Engineer: A threonine in one of the target's loops stands out, hydrogen-bonded to both the backbone and a side chain of a binder strand. The target is a PAAR domain-containing protein from Burkholderiales, and the design is an 83-residue minibinder.

Target sequence: MSDNYTAPIAVLGNRTTHGGKIITATAGLTIDGRNVARVGDKVMCPEHGEVFITDGGAATIEGRRLARHGSTTSCGATIIVDGGGPSL

Starting binder: SEAERRARIERNVRAIVELLKSWGGFDSDDAERELLDALDRIPISQANEPHTVVLRGSSRVARITATLDADGDLVPVDISRLN

Backbone model:
């Protein structure tokens, strides 16, 4: 059986492996009151300044891919999402 | 296995319904049941083809366009508001 493509959905304030955090989240949806991020949303990185999310999963909201645990940023960081939320 | 595939479909459906909650206008149990029923009706001969489910709640209408693969993954899925 091949591995599943899903991962927890990223939201405003999730951190990155460079110590950054997601600072915009434009999907128009929330998970437990936290705005959902998509590809193209902004990340403030302490090493690289303002950068953006470059990769997402197979699920889209209104045609733009959801950001999720493991999504990459333009500076090469990886988004970290704690468990407990929905995965797509 | 078939049980693993079914569980994966159910997990994906629940994730979609969780996202729909923030739009409001749906009964979550009804939306989950309707989407599961629609995906369960897809014959294996139509795996890997896109299918559209329109979910109609009390005040919100959503369009879910999904391709269900043989493993039970939705690759891809789009969730769009119709109103």
């Amino acid at each position: 059986m091949s591995d599943n493509y899903t991962a927890p959905i990223a939201v405003l304030g999730n951190r990155t492996t460079h110590g950054g955090k997601i600072i915009t989240a434009t999907a128009g949806l929330t998970i437990d009151g936290r705005n959902v991020a998509r590809v193209g949303d902004k990340v403030m990185c302490p090493e690289h300044g303002e950068v953006f999310i470059t990769d997402g999963g197979a699920a889209t909201i209104e045609g733009r891919r959801l950001a999720r645990h493991g999504s990459t940023t333009s500076c090469g960081a990886t988004i970290i999402v704690d468990g407990g939320g929905p995965s797509l | 296995s078939e049980a693993e595939r079914r569980a994966r479909i159910e997990r994906n459906v629940r994730a979609i319904v969780e996202l729909l909650k923030s739009w409001g206008g749906f009964d979550s149990d009804d939306a989950e049941r309707e989407l599961l029923d629609a995906l369960d009706r897809i014959p294996i001969s139509q795996a890997n083809e896109p299918h559209t489910v329109v979910l109609r709640g009390s005040s919100r209408v959503a369009r879910i366009t999904a391709t269900l693969d043989a493993d039970g993954d939705l690759v891809p899925v789009d969730i769009s508001r119709l109103n």

How do they meet?

Analyst: That threonine is T60. The binder's third strand pairs with the target backbone around it through V77 and I79, while its first helix lays A15, I16, L19 and W23 against a hydrophobic patch that includes target L29, I31 and L88. All structures and binding effects here are model predictions, so experiments could show something different.

Engineer: Each step is compared with the working design, the best so far. What does L19→Y do in the first helix?

Analyst: It brings a large predicted loss. Leucine rests against target I9 and I31, whereas the tyrosine variant cannot be placed reliably on the target. A bulky ring with a polar tip probably fits this hydrophobic spot poorly.

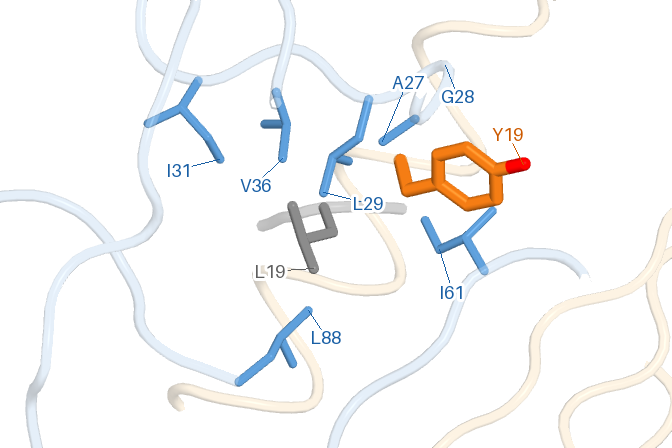
L19→Y is shown near target L29, I31, I61 and L88, with the old side chain gray, the new one orange and target residues blue. Only one of the repeated predictions is pictured each time, with dashes for its possible hydrogen bonds; the text counts only contacts that most of the models share.

Engineer: And R81→P, in the third strand?

Analyst: Predicted binding is essentially unchanged, so R81 stays. Its backbone hydrogen bond to target E62 gives way to proline packing against the same residue, and binder I79 loses contact with target I61. That hydrogen bond appears dispensable, or the new packing compensates.

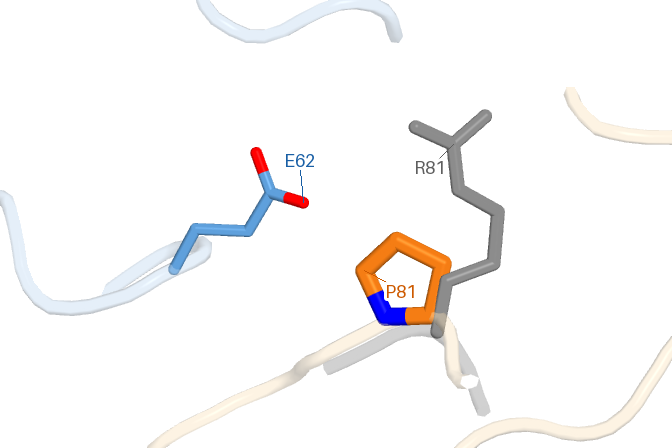
R81→P is shown beside target E62.

Engineer: What about P76→A, earlier in that strand?

Analyst: It ranks far higher and becomes the working design. Both residues only graze target A58. Elsewhere, binder L19 gains target L88, W23 shifts from target L29 to I61, and D78 loses a hydrogen bond to target G63. Proline restricts the backbone and lacks an amide hydrogen, so removing it may let the strand settle better.

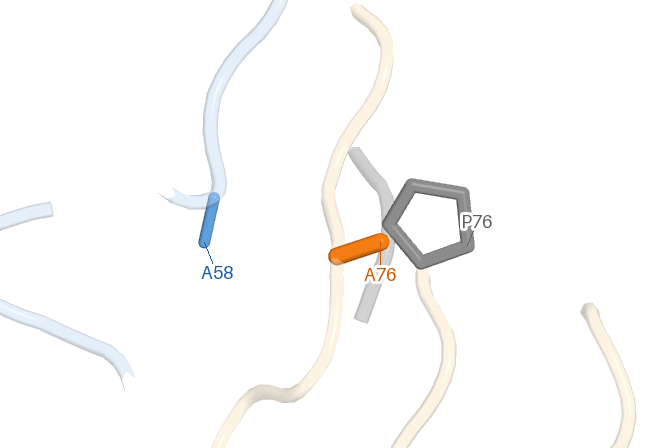
P76→A is shown beside target A58.

Engineer: How does L74→N fare, in the loop before the strand?

Analyst: Predicted binding is much weaker. Leucine lightly brushes target A58 and L88, as does asparagine, which also brushes Y5. Binder W23 loses its packing against target I61, and binder R81 its salt bridge to E62. The local contacts explain little, though leucine may help hold the loop in shape.

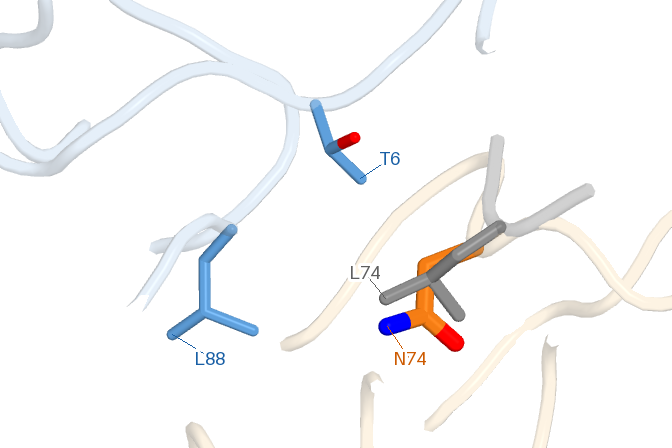
L74→N is shown with target T6 and L88.

Engineer: What comes of D40→V + D73→R, in the second helix and that same loop?

Analyst: The pair outperforms the working design in silico, and both replacements are carried forward. D73 sits near target D3, a like charge, while arginine lies against target Y5, and binder R8 gains a salt bridge to D3. Binder W23 also gains a hydrogen bond to the target's G28 backbone, L19 trades target L88 for P86, and W23 and I79 lose target I61. Relief of repulsion is a plausible cause, since position 40 has no lasting target contact, but neither replacement is tested alone.

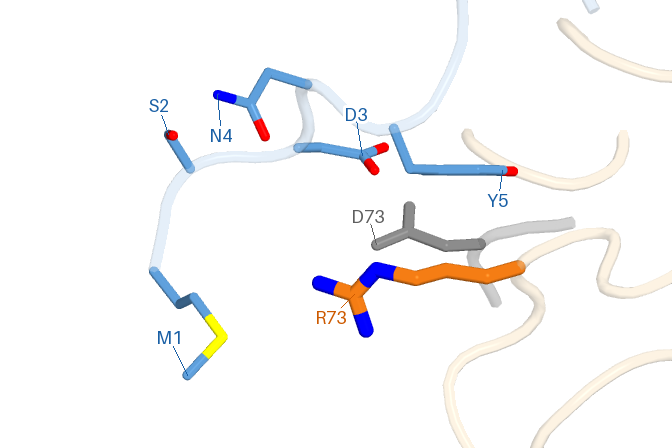
D73→R is shown with target residues M1 through Y5.

Engineer: Take I16→F + V75→Y, in the first helix and third strand.

Analyst: That variant ranks far lower, with no dependable binding arrangement. Beforehand, I16 leans on target L88 and V75 just reaches target A58. The aromatic rings may crowd the interface, though either could be responsible.

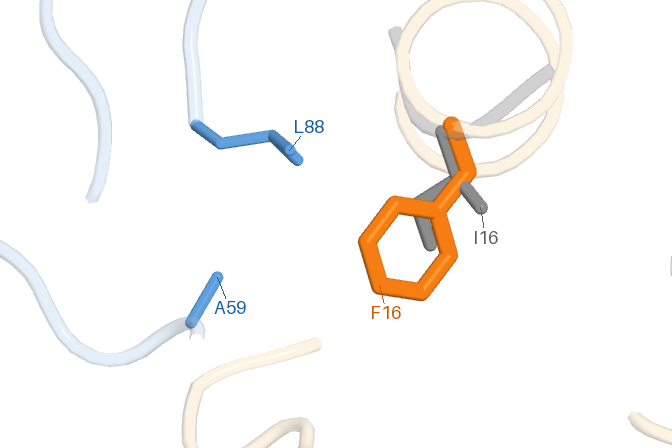
I16→F is shown with target A59 and L88.

Engineer: What happens with A76→S?

Analyst: It gives a predicted loss, so alanine stays. Both side chains make only glancing contact with target A58, which leaves the result unexplained. Alanine may suit the position by being small and nonpolar without proline's constraints.

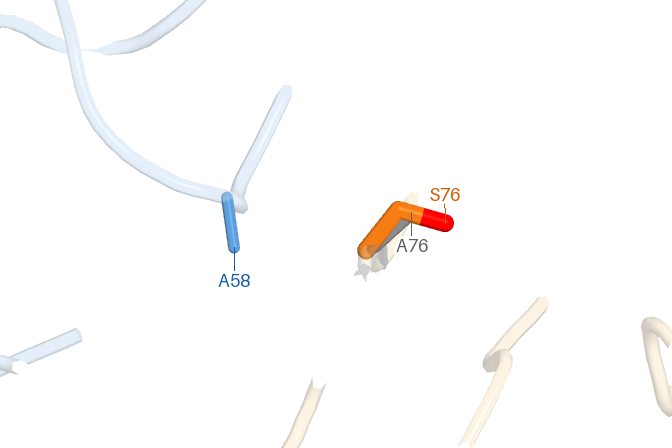
A76→S is shown next to target A58.

Engineer: And D78→E, further along the strand?

Analyst: Predicted binding is stronger, and E78 joins the working design. Aspartate hydrogen-bonds to target T60. Glutamate keeps that bond, packs against T60 and I61, and hydrogen-bonds to the backbone of target E62, while binder V77 gains a backbone hydrogen bond to T60. The charge is the same, so the extra methylene's reach is the likely advantage.

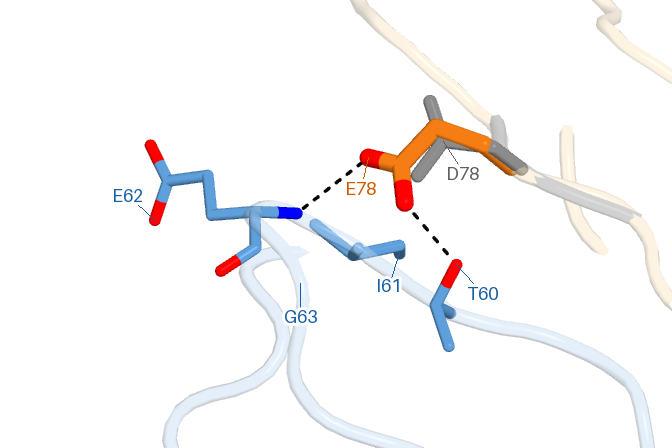
D78→E is shown with target T60, I61, E62 and G63.

Engineer: Back in the first helix, how does L19→M + W23→I do?

Analyst: It underperforms by a wide margin in silico. Leucine contacts target L29, I31 and P86, whereas methionine contacts L66, P86 and L88. Isoleucine scarcely reaches target G28 and L29, losing tryptophan's hydrogen bond and packing. Together they seem to loosen the helix's hold around L29, but their effects cannot be separated.

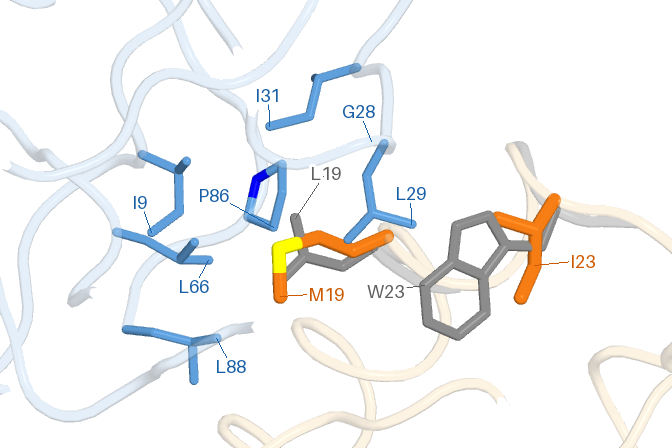
L19→M + W23→I is shown with target residues including G28, L29, I31, L66, P86 and L88.

Engineer: What about W23→Y by itself?

Analyst: It ranks lower. Tyrosine still lies against target L29, and binder L19 picks up target I9, but the hydrogen bond to the G28 backbone disappears. An aromatic ring apparently does only part of the job, with tryptophan's larger indole also placing an NH where the target can accept it.

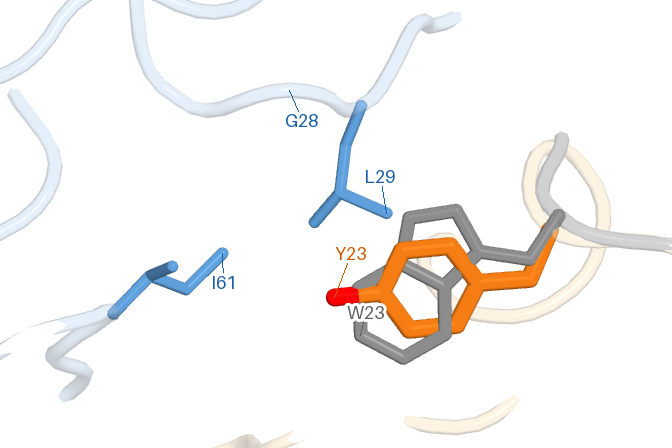
W23→Y is shown with target G28, L29 and I61.

Engineer: How does V77→S affect things in the third strand?

Analyst: The predicted loss is large. Valine sits against target A59 while its backbone pairs with A58 and T60. With serine, the binder docks differently, and this position pairs with target G28 and T30. Valine's hydrophobic, strand-favoring side chain probably helps determine which stretch of target backbone is chosen.

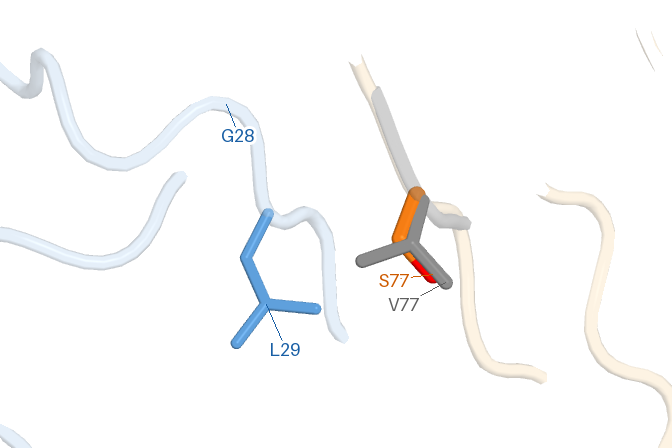
V77→S is shown near target G28 and L29, with the old binder superimposed on the new pose.

Engineer: And A15→L + E78→T, spanning helix and strand?

Analyst: Predicted binding is far weaker, and the binder again sits differently. Alanine fits against target P86 and L88, while leucine meets I61 and L88. Position 78 leaves target T60, I61 and E62 for T30. Added bulk in the helix, lost reach in the strand, or both could drive the shift.

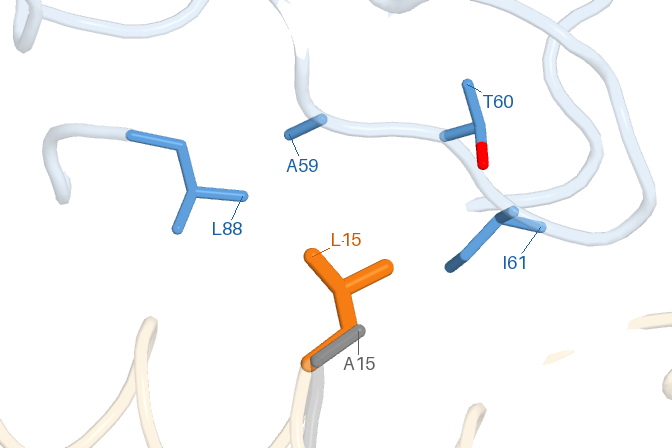
A15→L is shown near target A59, T60, I61 and L88, with the old binder superimposed on the new pose.

Engineer: What does R8→L + V77→L do, in the same helix and strand?

Analyst: It ranks much lower. L8 gives up arginine's salt bridge and packing with target D3, hardly touching it. L77 keeps valine's backbone pairing and its contact with target A59. The salt bridge is the visible casualty, but this step cannot assign the cause.

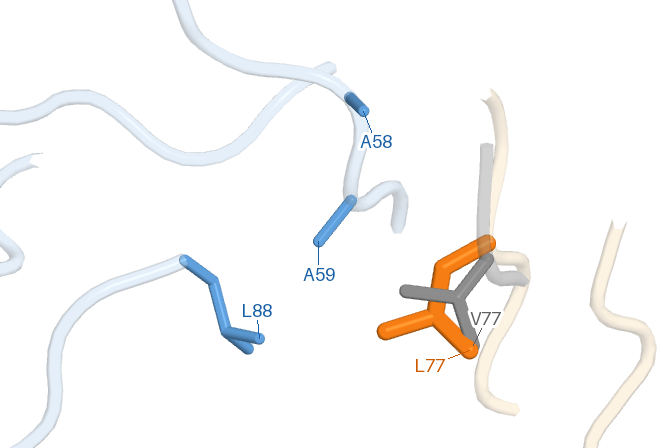
V77→L is shown with target A58, A59 and L88.

Engineer: Then what about R8→N alone?

Analyst: It ranks about level, and the working design keeps R8. Asparagine also loses target D3 and only skims Y5, while binder E78 gains a hydrogen bond to the target's G63 backbone. The salt bridge therefore looks expendable. That casts suspicion on V77→L in the previous step, although leucine and asparagine need not behave alike at position 8.

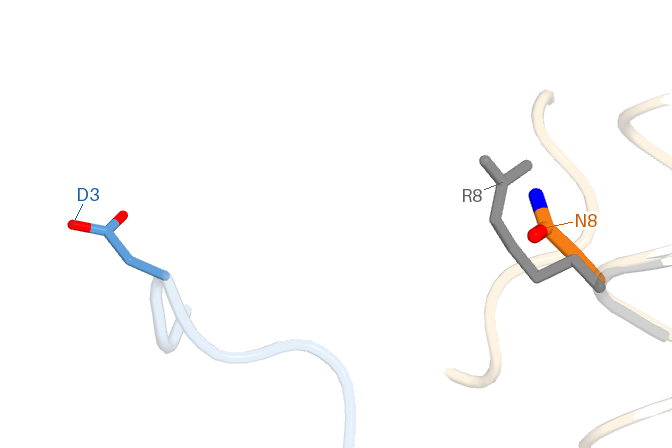
R8→N is shown beside target D3.

Engineer: How does S22→W + W23→V fare, in the first helix?

Analyst: It produces a large predicted loss, with no trustworthy placement on the target. In the working design, S22 nestles against target T30 and hydrogen-bonds to its backbone, while W23 engages target G28 and L29. Tryptophan may be too big for the first role, and valine's short side chain offers no hydrogen bond for the second.

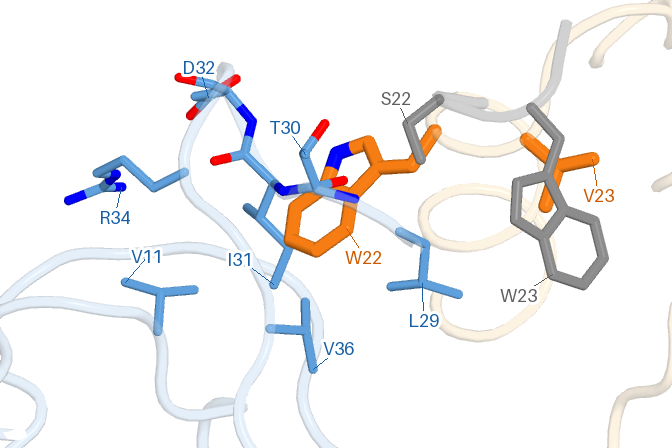
S22→W + W23→V is shown near target L29, T30, I31 and D32, with the variant superimposed on the earlier design's pose.

Engineer: And R11→F + E78→I, in the first helix and third strand?

Analyst: This pair heavily underperforms in silico. Phenylalanine loses R11's salt bridge to target D3 and merely grazes S87. Isoleucine loses glutamate's hydrogen bonds and hardly meets target T60. Binder R8 also lets go of D3, and L19 trades target P86 for I9. New packing of binder V75 against Y5 and I79 against I61 apparently cannot offset the lost polar contacts, though neither replacement is isolated.

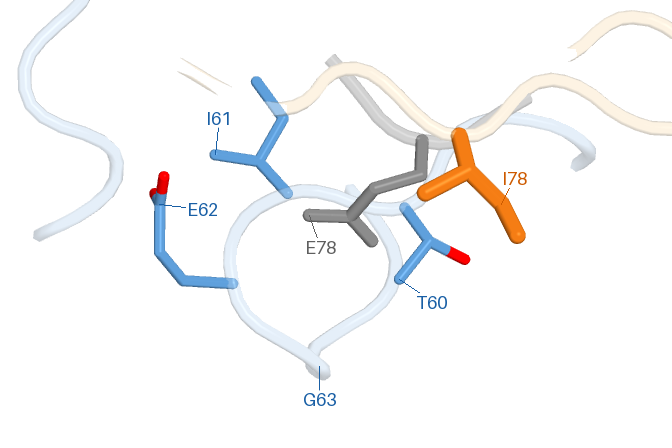
E78→I is shown with target T60, I61, E62 and G63.

Engineer: Which design ranks highest overall?

Analyst: The one carrying D40→V + D73→R + P76→A + D78→E. It ranks far higher than the start, and its interface is predicted with confidence.

Final binder: SEAERRARIERNVRAIVELLKSWGGFDSDDAERELLDALVRIPISQANEPHTVVLRGSSRVARITATLDADGRLVAVEISRLN

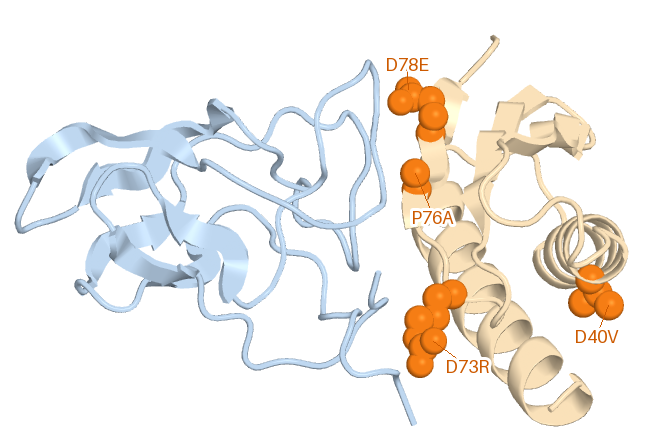
The whole final complex is shown with the target pale blue, the binder pale orange and side chains that differ from the start as orange spheres.

Engineer: So what does this target want from a binder?

Analyst: The predictions favor a strand paired with the target backbone at A58 and T60, alongside a helix covering target L29, I31, P86 and L88. On the binder strand, that means alanine over proline or serine at 76, valine at 77, the backbone pairing of I79, and a glutamate at 78 long enough to reach both target T60 and the E62 backbone.

On the binder helix, they favor leucine at 19 and tryptophan at 23, which combines packing with a backbone hydrogen bond. Small residues at 15 and 22 and isoleucine at 16 also look suitable, though that evidence comes from paired replacements. In the binder loop, they favor keeping L74 and probably avoiding negative charge near target D3, although R8's salt bridge appears optional.

They disfavor tyrosine at 19, small polar residues at 74 or 77 and, less certainly, extra bulk where the helix already fits closely or shorter side chains at 78.